# A two-helix minibinder against an Afipia flavin reductase domain

The target was an FMN-binding flavin reductase domain protein from Afipia: MGVMKLEAVDSNAFRCSMRRFASSVCVITTGGPCPSGMTATSVCSLSTEPASILVALNNGAKTTKAIIENGSFALNVLSSGQGCLAKLFSSDALRLSKTLYLTRKTIVGVTGVPLIRGTCAAMECRVDEVMARGSHSIIIGRVVSTSDRNLNPLLYHDGSYGSFSNAEFKTTPPVRAAKLQSDLGFSCG

The starting design was a minibinder of 65 residues: SEDEELEEVFKMVKKAKDKIKKAKEKHKGDKKKQKKVTKRYKKKLADEIKELFDANEAEEEKELQ

Computed backbone of the complex, before any changes:
């Protein structure tokens, strides 16, 4: 009989489980004297009043530090045709290319942050709070400007980029109950 | 398209990295010269990428407006 002890799982087990997630691929951008950005999937809605999101970003990334310093960032929700942008912003080896893209190919938003064109949504945020947790920081952003387009999102699942397709299945009502009301009619036996 | 443009950028970066690698081997043992040629190739790469983005920027703005 072993001792029952609840410790965090190892990182391999954790990564295997996280590969089951299907996530929208985003690029987080910030302005300042040297614009910066990084690909991220660790984004979710936090509140509607005030409109807020959170992102969890690696503390070692230059973009994370720049966001905290600048106090503003954009969430760019990529569309399915933007896989190359996701690739561009996921690599430290492409820093020159990223900076040139941000200075030459983006629109400057009302907060001064670069906004990527052709995205499903672009949200400009003010940083309200930063909480360091392990290797990452949780950054809470109050959404001060937003736009969206009816475009198919770029998804990340099991190490691959993909796109959304509507499921082909019925809502699952209690079919027996609905069928009894319409098909059987009641009789006295 | 933007994907075609960025694929061209990825090719430009790969070519520049290969040229930098060869130039560093040519100047093996001379770190000062290796830094100088690396800086030169990176500037050339930046100029090529800027020209590509600037040439395509007007077309993409028309399509988005």

The site ran mainly from Gly81 to Lys105 of the target, with Arg117 alongside. The binder's first helix lay across the target helix bearing Cys84, Leu85 and Leu88 and reached Leu94 in the following loop. Its second helix met the target's Leu96 and Leu100, then Tyr101 and the basic Arg104 and Lys105. Throughout, residues numbered above 65 belong to the target, and all others to the binder.

Every structure and outcome here was computed, and no affinity was measured. Each candidate was made from, and compared with, the best design up to that point, called the baseline.

## The rim and the hydrophobic faces of the helices

The first candidate carried p.Asn56Gln, at a second-helix position that only grazed the target's Lys105. It scored level with the starting design, which remained the baseline. Gln56 made the same glancing contact, so a slightly longer amide apparently found nothing more to do at this rim.

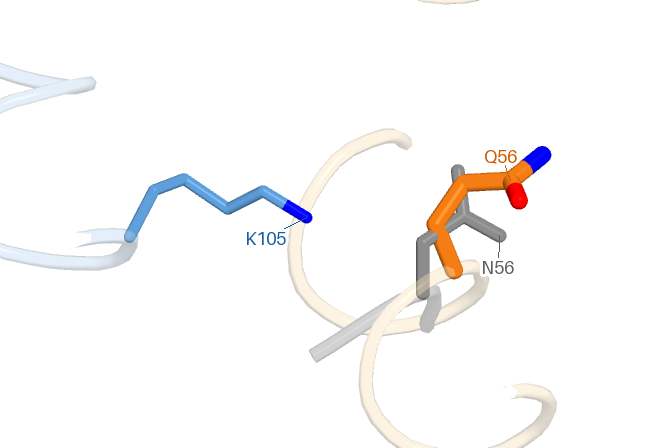
The p.Asn56Gln mutation beside target Lys105, with the old side chain in gray, the new one in orange and target residues in blue. These views use one predicted model apiece and draw its polar contacts as dashes; the text follows the consensus of the predictions, so the two can differ.

In the first helix, p.Phe10Leu replaced a ring that lay against the target's Cys84, Lys87, Leu88 and Leu94. The candidate came out ahead in the prediction and became the baseline. Leu10 kept all of these partners except Leu94. Meanwhile the binder's Lys17 came to rest on Leu94 and hydrogen-bonded to the backbone of Asp92, and Leu6 reached Tyr101, although a few packing contacts lapsed elsewhere. The smaller side chain may have let the helix settle closer to the target's loop.

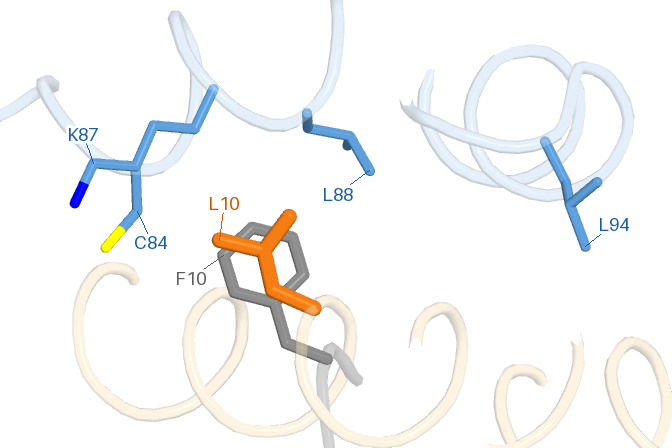
The p.Phe10Leu mutation with target Cys84, Lys87, Leu88 and Leu94.

The next candidate combined p.Ala46Ile and p.Lys50Ala in the second helix. Ala46 had hardly reached the target's Leu96 and Leu100, while Lys50 had packed against Leu100. The pair was predicted to be severely damaging and was dropped. Ile46 did meet Leu96 and Ser97, but the binder's Lys42 and Leu45 both came off Leu96, and Ala50 only brushed Leu100 and Arg104. Crowding by the branched isoleucine, loss of the lysine's long aliphatic stem, or both could have been responsible.

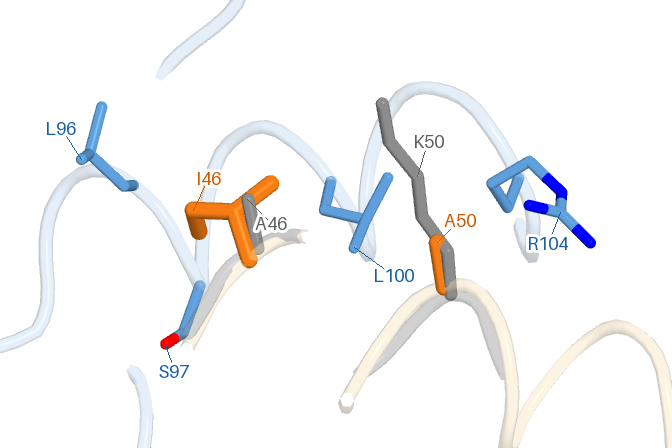
The p.Ala46Ile and p.Lys50Ala mutations with target Leu96, Ser97, Leu100 and Arg104.

Near the binder's N-terminus, p.Glu2Gln was paired with p.Leu6Ala. Glu2 had hydrogen-bonded to the target's Tyr101, and Leu6 had sat against Cys84, Leu85 and Tyr101. This candidate was more likely to bind, by the model, and both mutations were carried forward. Gln2 kept the bond to Tyr101 and added bonds to Gln82 and the backbone of Arg117. Ala6 still touched Cys84 and Leu85, and the binder's Asp3 moved onto Gly81 and Gln82, bonding to the backbone of Gly83. An amide can donate hydrogen bonds as well as accept them, and alanine may have allowed a closer approach, but the two contributions could not be separated.

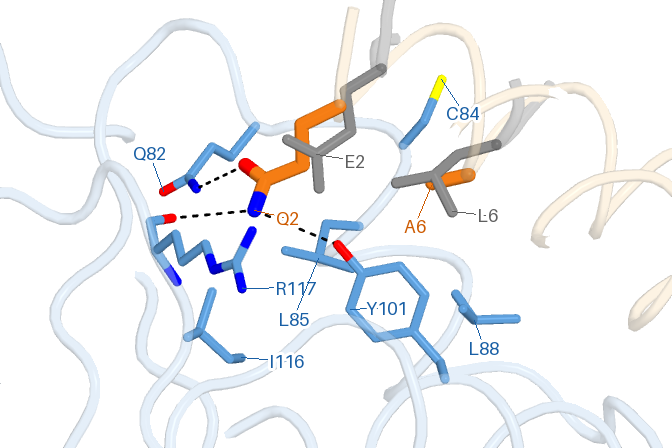
The p.Glu2Gln and p.Leu6Ala mutations among target Gln82, Cys84, Leu85, Tyr101 and Arg117.

Ala46, still at the fringe of the target's Leu96 and Leu100, was then changed alone by p.Ala46Arg. This was predicted to be tolerated, with no real gain, and the baseline kept its alanine. Arg46 lay against Leu100. A flexible side chain could evidently fit here, though the added packing seemed to be worth little.

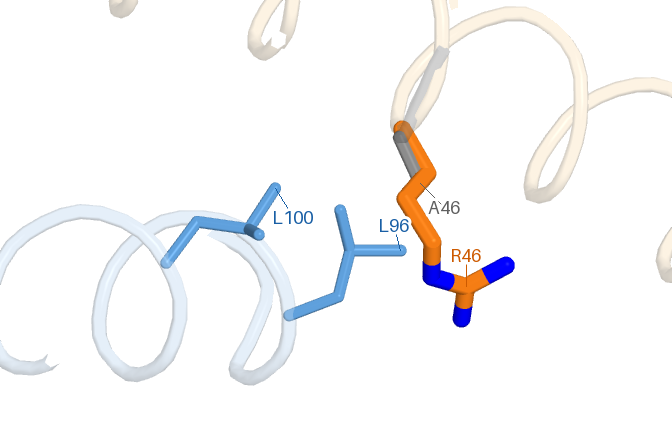
The p.Ala46Arg mutation near target Leu96 and Leu100.

## The Leu94 loop and the neighboring helix

The mutation p.Val13Asp put a charge where the binder's valine had packed against the target's Ala93 and Leu94. It scored above the baseline and took its place. Asp13 preserved that packing and added hydrogen bonds to the backbone of Leu94 and to Ser97, while Leu10 slipped off Cys84. The patch had looked hydrophobic, but it also offered polar groups that valine could not satisfy and that a short carboxylate was probably well placed to reach.

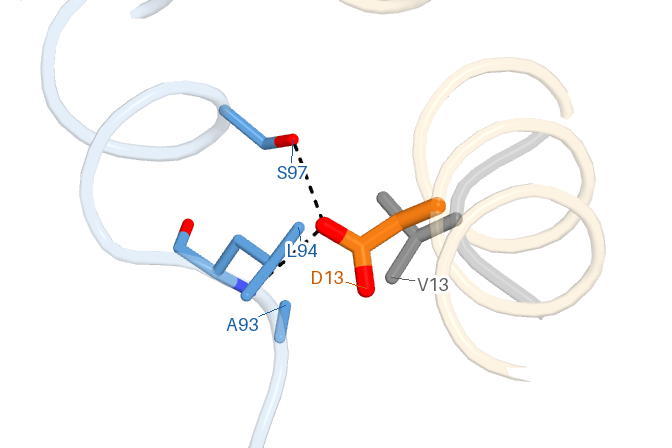
The p.Val13Asp mutation with target Ala93, Leu94 and Ser97.

With p.Asp13Glu, the side chain bonded to the target's Leu94 backbone and Ser97 grew by one methylene. The candidate fell far behind in the prediction, and Asp13 stayed. Glu13 still bonded to Ser97 but lost the backbone bond and the contact with Ala93. The binder's Lys17 also let go of Asp92, and Gln2 lost its bond to Tyr101. Since the charge was unchanged, the likely fault was length, with the carboxylate overshooting its place beside the loop.

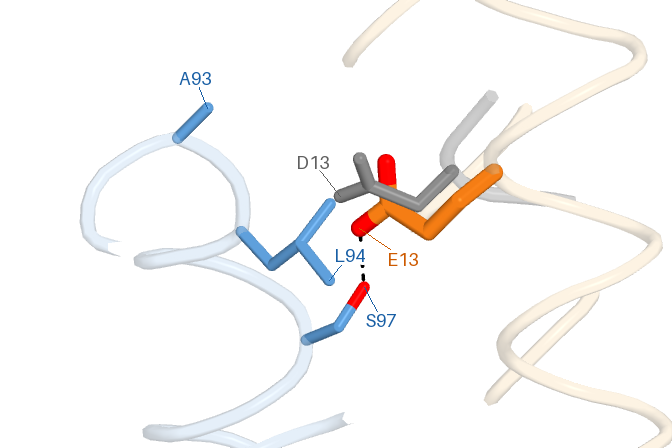
The p.Asp13Glu mutation with target Ala93, Leu94 and Ser97.

On the second helix, p.Phe53Lys removed a ring that lay among the target's Leu100, Tyr101, Arg104 and Lys105. The result was much less likely to bind, by the model, and was not kept. No reliable docking emerged, so the lysine's contacts could not be read. Presumably the loss of a broad nonpolar surface was costly, and a positive charge beside Arg104 and Lys105 may have added to the cost.

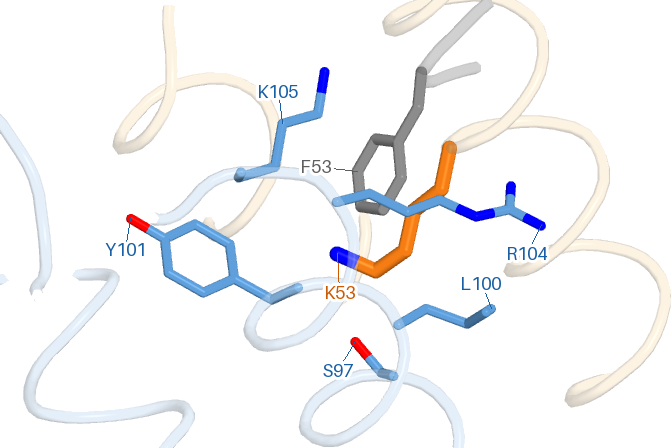
The p.Phe53Lys mutation with target Leu100, Tyr101, Arg104 and Lys105.

Back at the loop, p.Asp13Leu exchanged the carboxylate that bonded to the target's Leu94 and Ser97 for a hydrocarbon of similar shape. It scored far below the baseline and was discarded. Leu13 packed against Ala93, Leu94 and Ser97 but could form neither hydrogen bond, and the binder's Lys17 lost its hold on Leu94 and the Asp92 backbone. Nonpolar contact was apparently no substitute for the polar pairing.

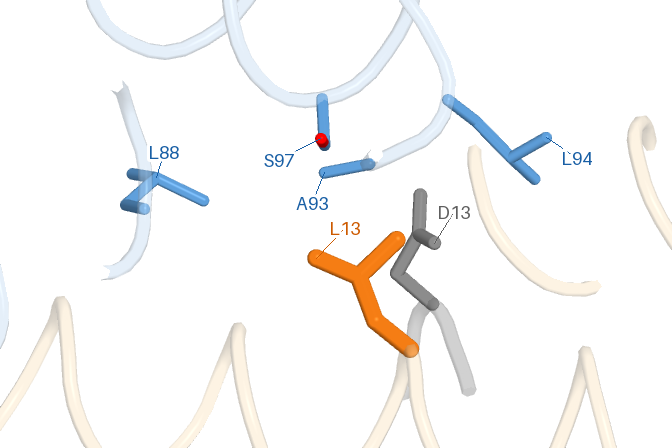
The p.Asp13Leu mutation with target Leu88, Ala93, Leu94 and Ser97.

The binder's Ile49, which rested on the target's Ser97 and Leu100, was changed by p.Ile49Met. The mutation was predicted to be damaging, and isoleucine was retained. Met49 touched the same residues, so its own contacts did not explain the result. Nearby, Lys50 left Leu100, Lys42 left Leu94 and Lys17 lost its salt bridge to Asp92, hinting that the longer, unbranched chain seated the binder a little differently.

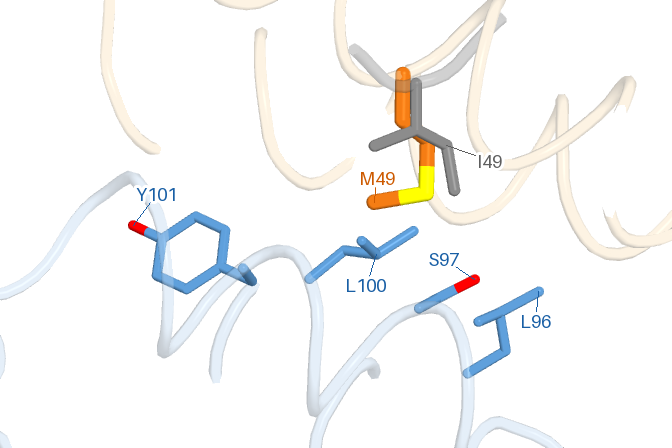
The p.Ile49Met mutation with target Leu96, Ser97, Leu100 and Tyr101.

Two binder acids became amides in the candidate carrying p.Asp13Asn and p.Glu57Gln. Asp13 had bonded to the Leu94 backbone and Ser97, and Glu57 had formed salt bridges with the target's Arg104 and Lys105. The pair came out behind in the prediction, leaving the baseline unchanged. Asn13 kept the bond to Ser97 but not the one to the backbone, Lys17 parted from Asp92, and Gln57 made no lasting contact. Either lost charge could have mattered, and this candidate could not distinguish them.

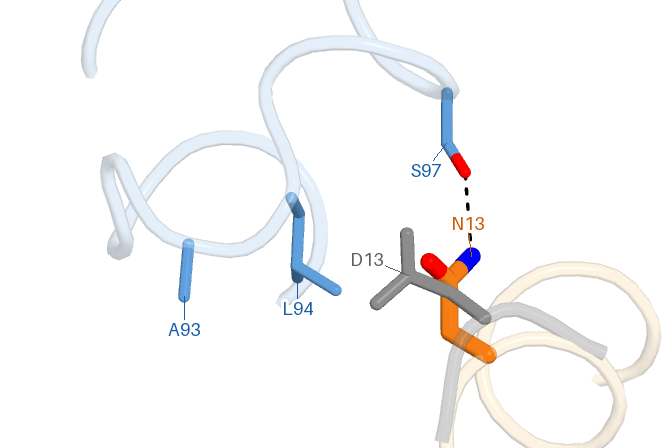
The p.Asp13Asn mutation with target Ala93, Leu94 and Ser97.

The binder's Lys17 itself, which paired with both the side chain and the backbone of Asp92 and leaned on Leu94, was replaced in p.Lys17Leu. The candidate scored about even with the baseline, so lysine stayed. Leu17 kept only the packing on Leu94. The links to Asp92 therefore seemed dispensable, at least with leucine present, and their loss was probably not the main trouble with the replacements of Asp13.

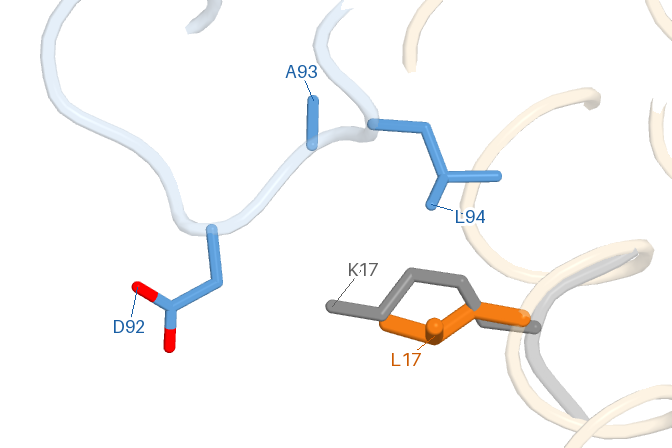
The p.Lys17Leu mutation with target Asp92, Ala93 and Leu94.

## Around Leu100 and Tyr101

In p.Phe53Gln, a neutral polar side chain replaced the binder's ring against Leu100, Tyr101, Arg104 and Lys105. This was predicted to be highly damaging, and Phe53 remained. The binder adopted a shifted pose, in which Gln53 bonded to Ser97, touched Leu100 and bonded through its backbone to Arg104. At the other end of the interface, Gln2 lost its hydrogen bonds to Gln82, Tyr101 and Arg117. Because glutamine and lysine both fared so badly, the missing ring was a likelier common cause than charge.

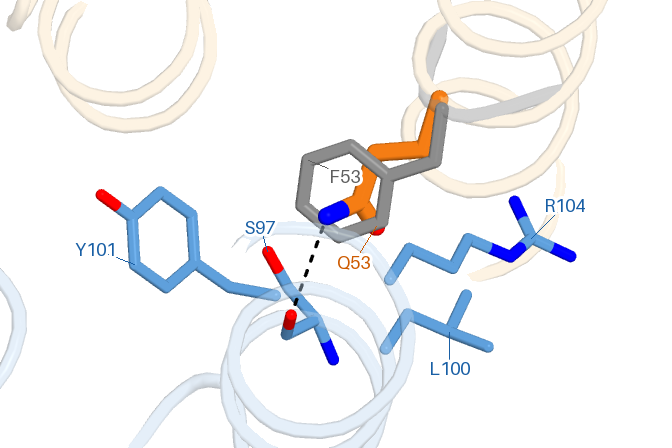
The p.Phe53Gln mutation, with the old binder laid onto the new pose, beside target Ser97, Leu100, Tyr101 and Arg104.

Another candidate joined p.Gln2Tyr with p.Lys17Arg. Gln2 had touched the target's Leu85 and bonded to Gln82, Tyr101 and the Arg117 backbone, while Lys17 had engaged Asp92 and Leu94. The combination was less likely to bind, by the model, and was set aside. Tyr2 merely packed against Arg117, Arg17 skimmed Ala93 and Leu94, and Asp13 lost its bond to the Leu94 backbone. The glutamine's lost network was a plausible cause, but arginine may also have disturbed the loop contacts, so neither mutation could be singled out.

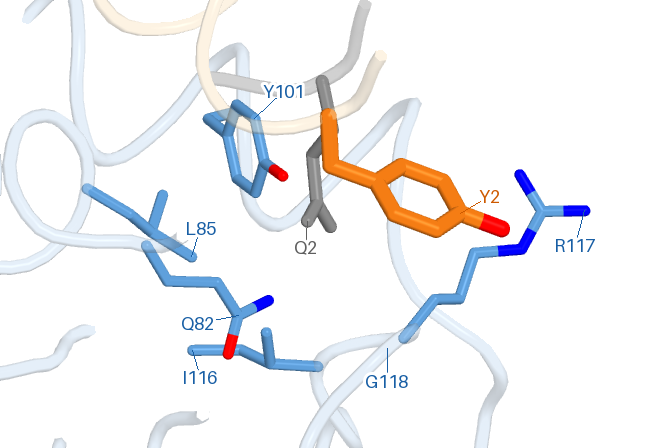
The p.Gln2Tyr mutation among target Gln82, Leu85, Tyr101 and Arg117.

The mutation p.Ile49Leu moved the branch point of the binder side chain resting on Ser97 and Leu100. It came out neither ahead nor behind in the prediction and was not adopted. Leu49 kept both contacts, and the loss of the Gln2–Tyr101, Lys50–Leu100 and Glu57–Lys105 interactions carried no evident penalty. Set beside methionine, this suggested a preference for a compact, branched side chain, and it showed that losing the Lys50 contact need not be costly in itself.

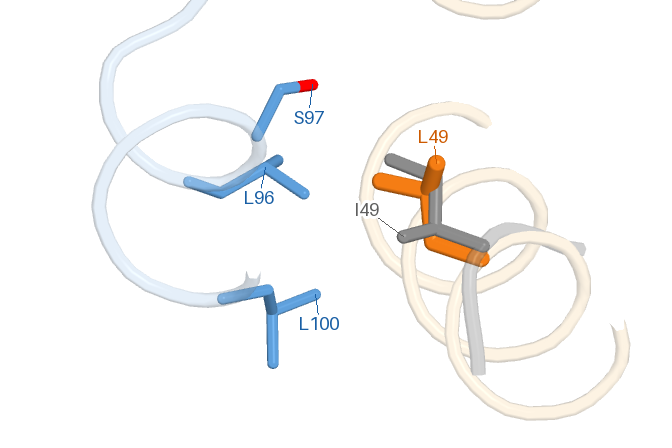
The p.Ile49Leu mutation with target Leu96, Ser97 and Leu100.

## The whole interface

The best design carried p.Glu2Gln, p.Leu6Ala, p.Phe10Leu and p.Val13Asp: SQDEEAEEVLKMDKKAKDKIKKAKEKHKGDKKKQKKVTKRYKKKLADEIKELFDANEAEEEKELQ

It came out far ahead of the starting design in the prediction, with a confidently modelled interface. All of its mutations lay in the first helix.

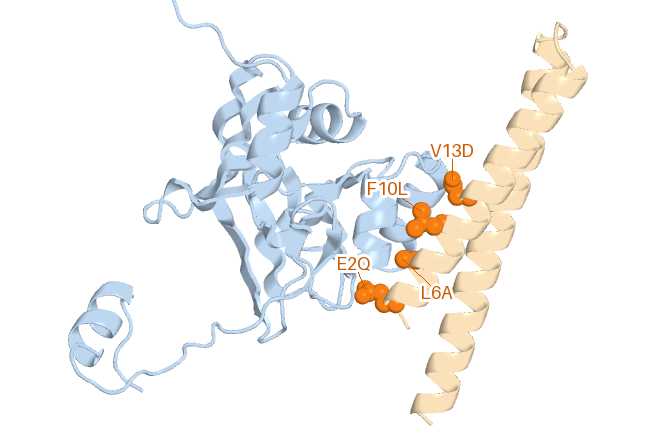
The final complex, with the target in pale blue, the binder in pale orange and the side chains that differ from the start as orange spheres.

The predictions favored a binder built on Asp13 and Phe53. Position 13 called for a short carboxylate able to reach both the target's Leu94 backbone and Ser97, and a longer acid or a leucine was strongly disfavored. Position 53 called for a large nonpolar side chain against Leu100, Tyr101, Arg104 and Lys105, where lysine and glutamine were to be avoided. Beside it, position 49 suited isoleucine or leucine better than methionine.

Along the target's Cys84 helix, the model preferred leucine to phenylalanine at binder position 10, and favored Ala6 together with a hydrogen-bonding Gln2. Acids at binder positions 5, 54 and 57 complemented the target's Arg104 and Lys105, though none was tested alone. Positions 17, 46 and 56 accepted leucine, arginine and glutamine, respectively, without benefit, while the pairings of Ile46 with Ala50, Asn13 with Gln57 and Tyr2 with Arg17 were disfavored. Overall, the predictions favored side chains of the right size and polarity for each patch over added bulk.